The surface our nanobody covers is an exposed strand of a DUF4358 domain-containing protein from Planococcaceae, together with the loops at either end and a nearby bit of helix.

Here is the target: MAVTGYFLAAGCSPQESAAPPALLSAEEGRYSFLFIFEESTPIEETSTYTNEVLDKAMKKDLLYGSTITTQAEKFGLEVESYPVIVIMDSREIVLKAYSEKEALAFLEEQ

And here is the starting nanobody: QVQLQESGGGLVQAGGSLRLSCAASGGTSSLKTMAWFRQAPGKAREFAAGIRLVTGSTDYEDSVKGRFTISRDNAKNTMYLQMNSLKPEDTAVYYCAATNDSILVFKIPPELFDYWGKGTQVTVSS

A model of the two together, with the target as the first chain:
Amino acid sequence: MAVTGYFLAAGCSPQESAAPPALLSAEEGRYSFLFIFEESTPIEETSTYTNEVLDKAMKKDLLYGSTITTQAEKFGLEVESYPVIVIMDSREIVLKAYSEKEALAFLEEQ
Amino acid sequence: QVQLQESGGGLVQAGGSLRLSCAASGGTSSLKTMAWFRQAPGKAREFAAGIRLVTGSTDYEDSVKGRFTISRDNAKNTMYLQMNSLKPEDTAVYYCAATNDSILVFKIPPELFDYWGKGTQVTVSS
Repeated sequence: MAVTGYFLAAGCSPQESAAPPALLSAEEGRYSFLFIFEESTPIEETSTYTNEVLDKAMKKDLLYGSTITTQAEKFGLEVESYPVIVIMDSREIVLKAYSEKEALAFLEEQ
Repeated sequence: QVQLQESGGGLVQAGGSLRLSCAASGGTSSLKTMAWFRQAPGKAREFAAGIRLVTGSTDYEDSVKGRFTISRDNAKNTMYLQMNSLKPEDTAVYYCAATNDSILVFKIPPELFDYWGKGTQVTVSS
């Protein structure tokens, strides 16, 4: 079992993306939202995509803040596809949602 | 690539007014948010006022609300900060900042801003 200990402790697993500290929520019980789009996405489309999620968060008193970016690498984030909604609490990323429905379902359960 | 240049700082009596300007040049078409930050001696750089360039909507730190007004002249790519009813605690270096990111509802930390001016000193005497 010493070999297993080396495997688990050796840091062979990739570093997970950490939440950027600037984007963490500073208020317990509320979330920060980072919406990531491709650079080519029209500004009207980004507004339409974000409005329903932010409206629900606001109505449930869950909204701390939100940012729209096309610069995922600026925040040190790896994502599977666009658009993506990165939801963060005061300490970490709690969800990377790849659809509005996924984000709304998360908010509904809070 | 984006360059920001502040002007309009100076010495003013308490209760007075001052208007700061921030001229933006170089690749400015992608900018989404501009803001004023300030740094008093021995303190951290703090958000004072911001403007969202697409919508024109604005945001203010509580301590300046009602006294400071941020605005923009689209034709000149220039942002302004009108500062009225100045107090000695408004003494600081004021920085113009800008980013290509839209900041919709958020306390605005300086780390979100990509471009910075060199700052302009505002000194309010009693």

Numbering runs sequentially along each chain, without an antibody scheme. Every structure and verdict we discuss is a model's prediction, and none is a measurement.

The nanobody engages through CDR3. Its Ser102 and Leu104 pair backbones with the target's Ile68 and Ser66, its Asp101 and Asp114 form salt bridges with target Lys74, and its Leu112 rests against target Leu23 and Phe75. Each variant mutates the baseline, our best nanobody so far. Mutations lie in CDR3 unless noted.

## Variant 1

I103K+L104R+E111D scores far below the starting design. Leu104 paired with target Ser66, Ile103 grazed the same strand, and Glu111 touched target Ala22. Now the model cannot place the nanobody reliably. Two new positive charges beside an uncharged strand may be responsible.

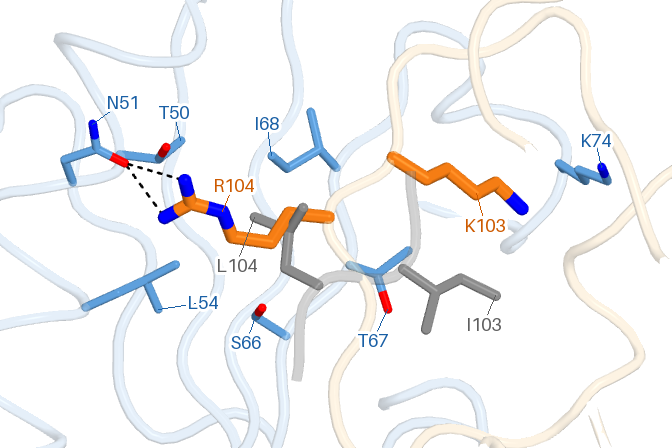
L104R and I103K near target Ser66, Thr67 and Ile68, with old side chains gray, new ones orange and target residues blue. Only one of the repeated predictions is pictured each time, with dashes for its possible hydrogen bonds; the discussion ignores those that don't recur across predictions.

## Variant 2

L104I+L112F is much less likely to bind, by the model. No dependable pose emerges. Leu112 sat against target Leu23 and Phe75 while its backbone bonded to Lys74, and a rigid ring may not fit there.

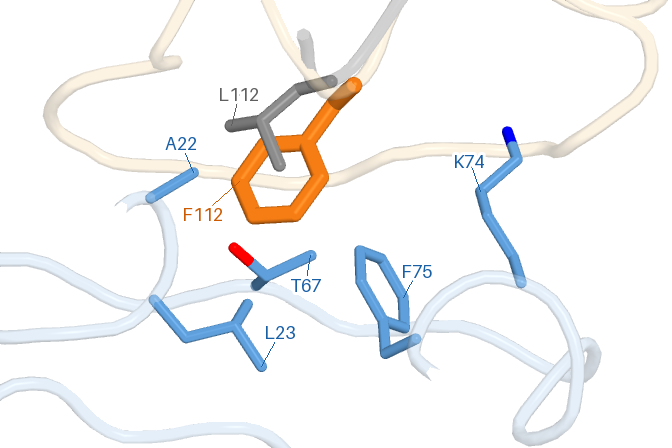
L112F beside target Leu23, Lys74 and Phe75.

## Variant 3

S102I+V105Y is strongly favored by the calculation and becomes the baseline. Ile102 keeps serine's contacts with target Ile68 and adds nonpolar contact with Ile43. Where Val105 met only target Gly65, tyrosine spans Tyr64 to Ser66 and hydrogen-bonds to Thr67. The binder's Phe106 also gains a backbone bond to target Tyr64. Either mutation could drive the gain.

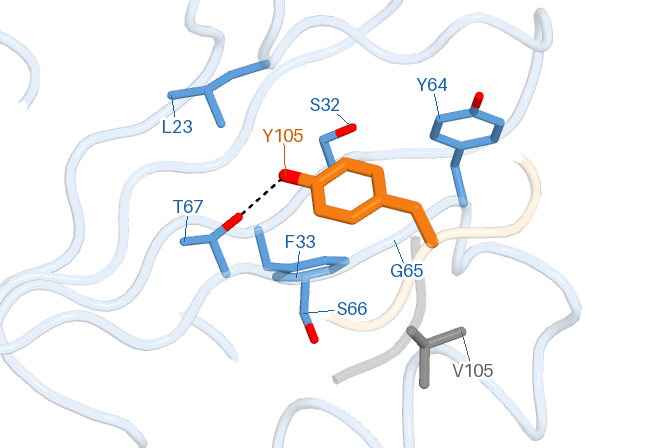
V105Y alongside target Tyr64, Gly65, Ser66 and Thr67.

## Variant 4

D101G+L104I+F106G is a far poorer predicted binder, and its placement is uncertain. Glycine removes Asp101's hydrogen bonds to target Thr69 and Gln71 and its salt bridge to Lys74. Two glycines could also loosen the loop that paired with target Ser66 and Tyr64.

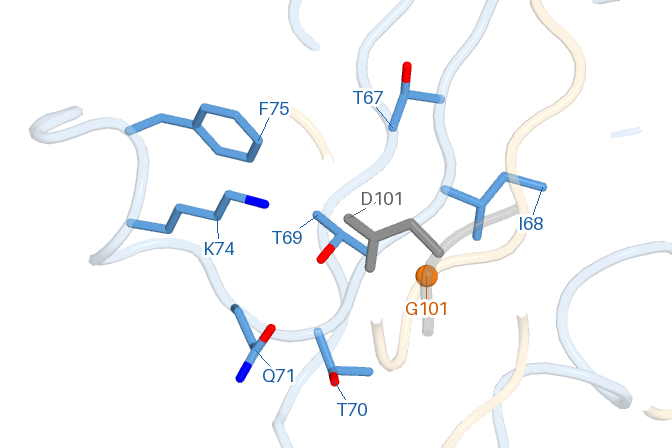
D101G near target Thr69, Gln71 and Lys74.

## Variant 5

L104R+L112W is predicted to destabilize the complex severely. Again the model finds no convincing arrangement. Tryptophan may crowd target Leu23 where leucine fitted, although arginine opposite target Ser66 is also a suspect.

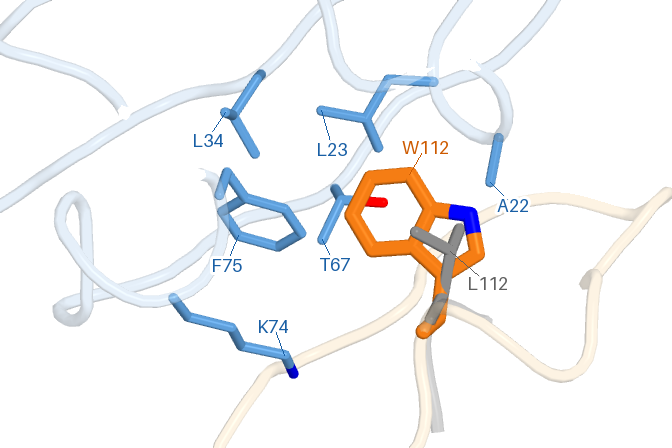
L112W beside target Ala22, Leu23 and Phe75.

## Variant 6

Y105F+L112F+D114L scores well below the baseline, without a trustworthy pose. It deletes the hydroxyl of Tyr105, which bonded to target Thr67, and the carboxylate that held target Gln71 and Lys74. It also puts a ring against target Leu23, so we cannot separate the causes.

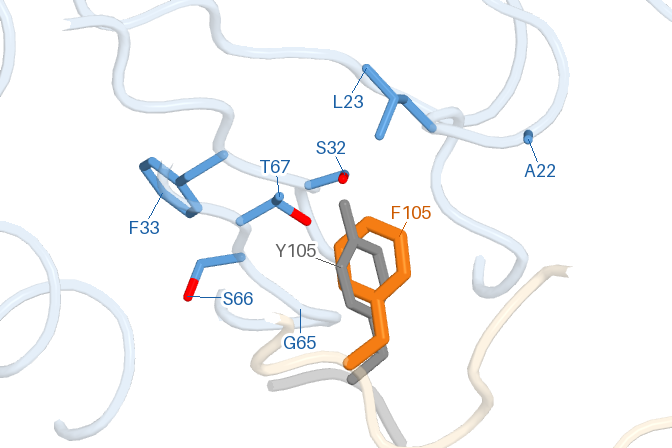
Y105F near target Gly65, Ser66 and Thr67.

## Variant 7

The calculation heavily disfavors I103L+Y105I. The nanobody shifts: residue 103 leaves target Thr67, and Ile105 meets target Leu54, Ser66 and Ile68. The binder's Asp101 trades target Gln71 and Lys74 for Thr70, apparently a poor exchange.

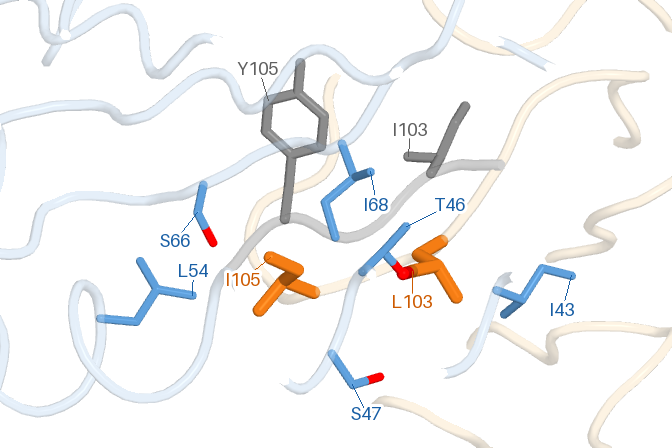
Y105I and I103L near target Leu54, Ser66 and Ile68, with the old binder laid onto the new pose.

## Variant 8

With I103V+K107D+L112Y, binding is far less likely, by the model. The pose is unresolved. Valine shortens a side chain touching target Thr67, aspartate reverses a charge near target Tyr64, and another aromatic replaces the leucine against target Leu23, possibly crowding it.

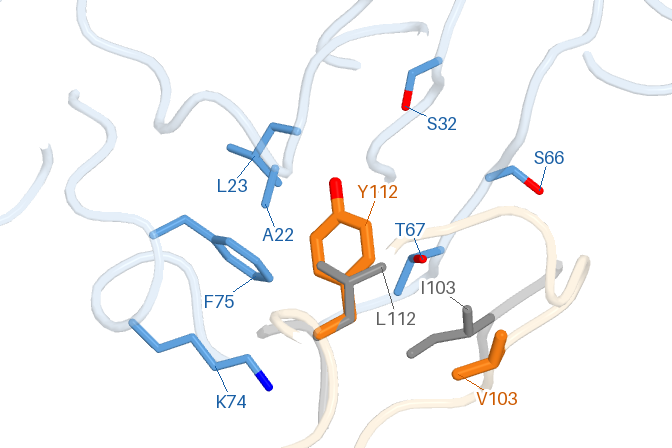
L112Y and I103V near target Leu23, Thr67 and Phe75.

## Variant 9

K32R+T55S+L104V+F113M is a better predicted binder, and we carry it forward. In CDR1, Arg32 keeps lysine's contact with target Ile43 and adds a salt bridge to Glu44, a plausible source of the gain. Val104 preserves the pairing with target Ser66. Positions 55, in CDR2, and 113 make no lasting contact before or after. Meanwhile the binder's Tyr105 switches its hydrogen bond from target Thr67 to Ser32, and its Phe106 loses the backbone bond to target Tyr64.

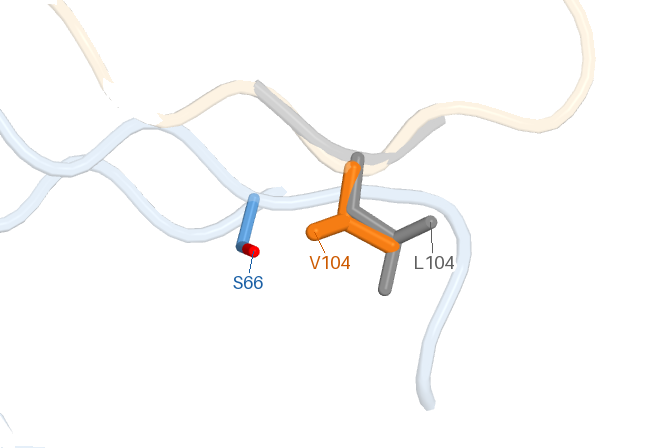
L104V opposite target Ser66.

## Variant 10

N100D+I103R+Y105W+D114A falls far below the new baseline in score, and the model cannot settle on a pose. Residues 100 and 103 had only glancing contacts. The likelier costs are Asp114's bonds to target Gln71 and Lys74, and fitting tryptophan where tyrosine lay along the strand.

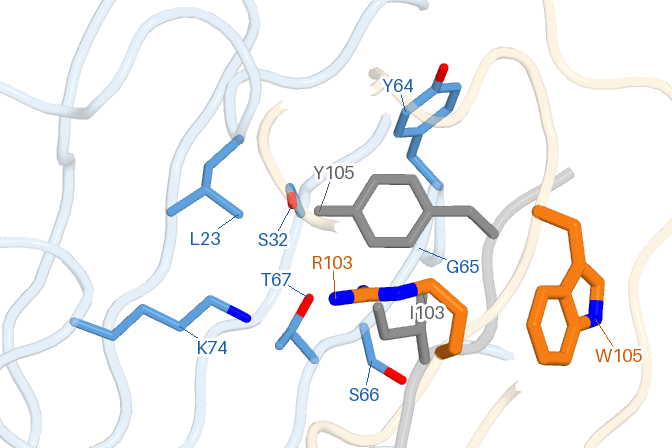
Y105W and I103R near target Ser32, Ser66 and Thr67, with the variant laid onto the earlier design's pose.

## Variant 11

I103F+Y105G is disfavored by the calculation. Phe103 makes firmer contact with target Thr67, but Gly105 gives up nearly all of tyrosine's contacts. The binder's Phe106 gains contacts along the strand, while its Ile102 and Leu112 lose target Ile43 and Phe75, respectively, which may outweigh that.

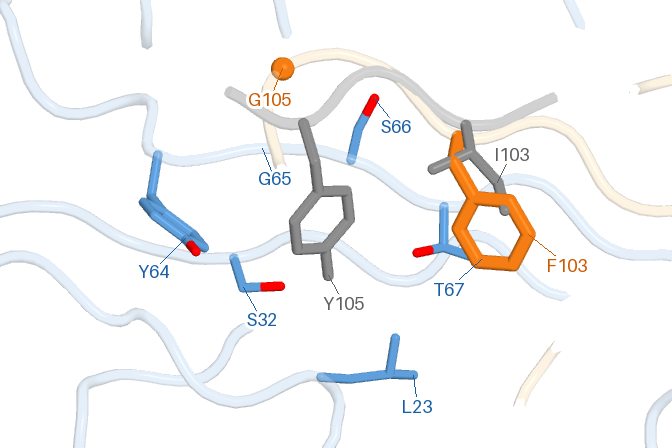
I103F and Y105G along target Tyr64 to Thr67.

## Variant 12

D101Y+V104I+D114T is predicted to destabilize the complex greatly. Ile104 still pairs with target Ser66. Tyr101 lies against target Thr67, Thr69, Lys74 and Phe75 without aspartate's polar bonds, and Thr114 loses contact. With both salt bridges to Lys74 gone, nonpolar contact seems an inadequate substitute.

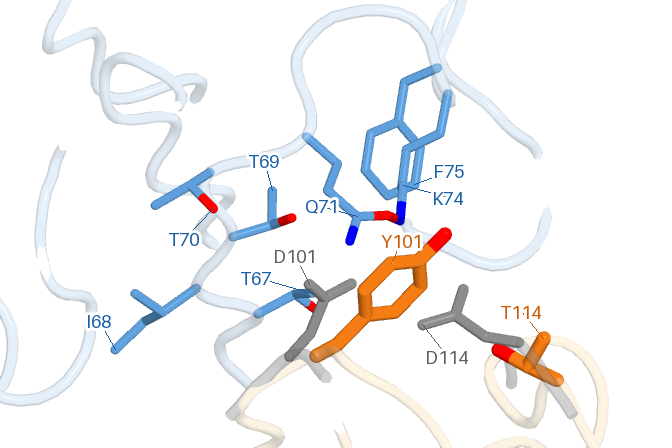
D101Y and D114T around target Thr69, Gln71 and Lys74.

## Variant 13

T99I+I103L+Y105Q+F106Y makes a much poorer predicted binder. Residues 103 and 106 remain peripheral, Ile99 loses a faint contact, and Gln105 only skims the strand that tyrosine covered. The binder's Leu112 and Asp114 lose hydrogen bonds to target Lys74 and Gln71, respectively, suggesting that the disturbance spreads along CDR3.

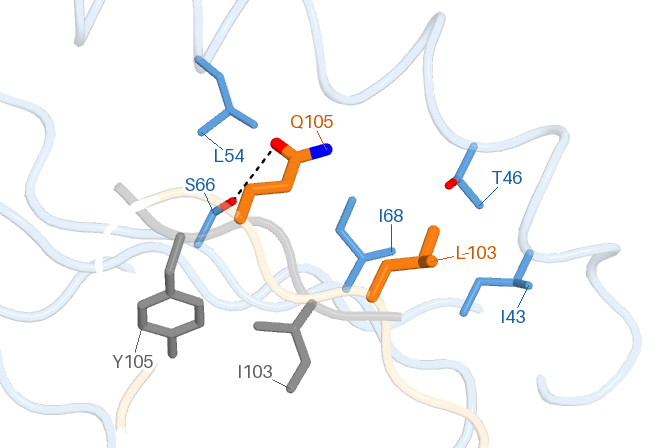
Y105Q and I103L near target Ser66 and Ile68, with the old binder laid onto the new pose.

## Variant 14

D101N+I103Y scores far below the baseline. Asparagine keeps the hydrogen bonds to target Thr69 and Gln71 but cannot form the salt bridge. Tyr103 reaches target Thr67 and hydrogen-bonds to Lys74, while the binder's Asp114 loses target Gln71. This hints that the charge at 101 matters, though the tyrosine could share the blame.

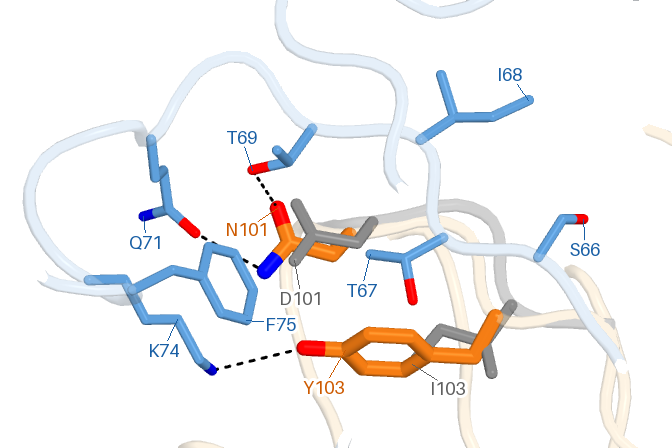
D101N and I103Y near target Thr67, Thr69, Gln71 and Lys74.

## Variant 15

V54I+I102F+Y105R+P109S is less likely to bind, by the model. Position 54, in CDR2, stays out of contact. Phe102 keeps isoleucine's interactions and adds side-chain contact with target Ile68. But Arg105 leaves the strand for target Leu63, and Ser109 weakens proline's contact with target Ala22, perhaps offsetting that addition.

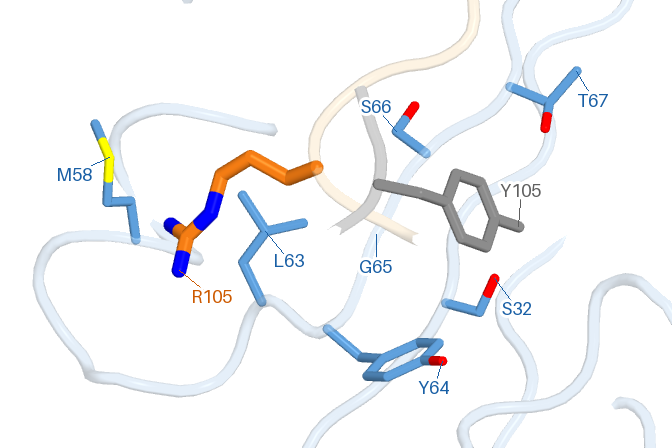
Y105R near target Leu63, Tyr64 and Gly65.

## Variant 16

D101V+Y105V is sharply disfavored by the calculation. Val105 retains target Tyr64 and Gly65 but loses Ser32 and Ser66. Val101 offers only nonpolar contact where aspartate bonded to target Thr69, Gln71 and Lys74. New hydrogen bonds from the binder's Asn100 to the last two apparently cannot compensate.

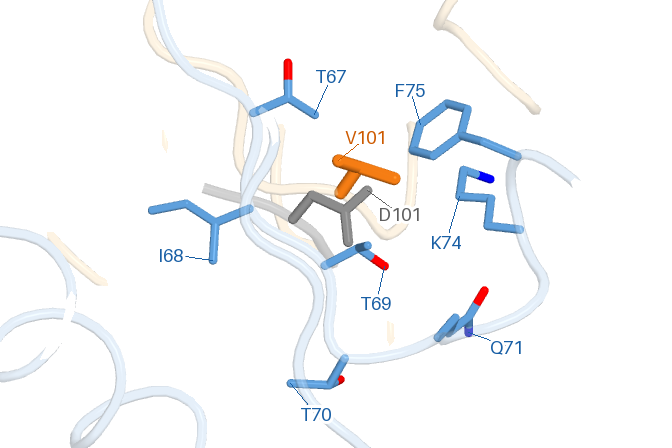
D101V beside target Thr69, Gln71 and Lys74.

## Variant 17

N100P+Y105S+F106N scores above the baseline and replaces it. Pro100 sits against target Gln71, which asparagine only brushed. Ser105 gives up almost all of tyrosine's contacts, and Asn106 loses a faint one with target Tyr64. The contacts hardly explain the gain. Proline may stiffen the loop beside Asp101, but no variant isolates it.

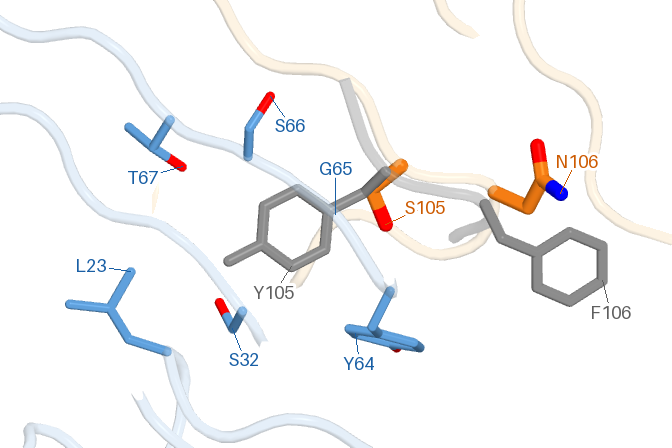
Y105S and F106N near target Tyr64, Gly65 and Ser66.

## Variant 18

R32L+D101W+I102F is a far poorer predicted binder, with no credible pose. Leucine in CDR1 cannot form the salt bridge to target Glu44, and tryptophan cannot form the one to Lys74. Those losses seem likelier causes than Phe102, which kept its contacts in variant 15.

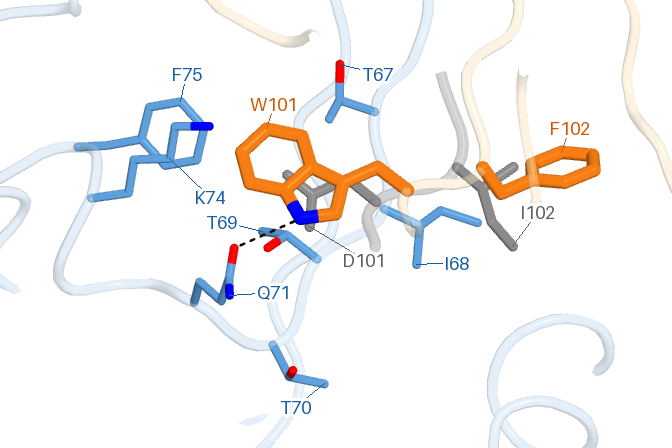
D101W and I102F near target Ile68, Thr69, Gln71 and Lys74.

## What this target wants

The best design is variant 17, which scores far above the start and has a confidently predicted interface: QVQLQESGGGLVQAGGSLRLSCAASGGTSSLRTMAWFRQAPGKAREFAAGIRLVSGSTDYEDSVKGRFTISRDNAKNTMYLQMNSLKPEDTAVYYCAATPDIIVSNKIPPELMDYWGKGTQVTVSS

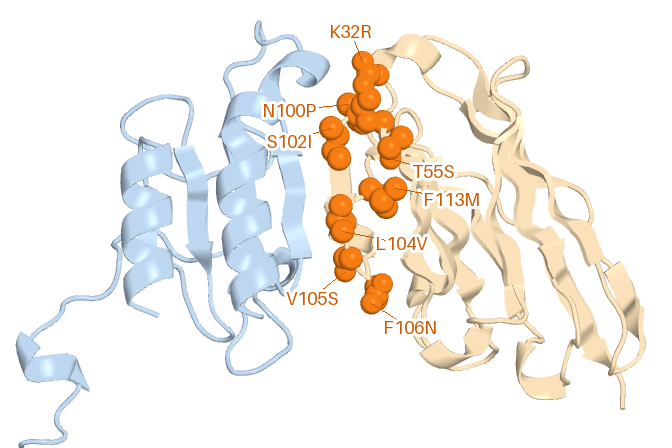
The final complex, with the target pale blue, the binder pale orange and side chains that differ from the start as orange spheres.

The predictions favor aspartates at binder positions 101 and 114, pairing with target Lys74 and hydrogen-bonding around Gln71. They favor backbone pairing with the target strand through a hydrophobic residue at 102, which also reaches target Ile43, and through 104, where valine serves. Arg32 complements target Glu44, Pro100 meets target Gln71, and Pro109, Glu111 and Leu112 cover target Ala22 and Leu23. Position 105 need not be large, since serine works in the final loop.

What the predictions suggest avoiding is the loss of either aspartate, an aromatic at 112, arginine at 104, or replacing Ile103, since every such variant scores lower. Because mutations always come in groups, these are patterns across variants, and no single residue's effect is established.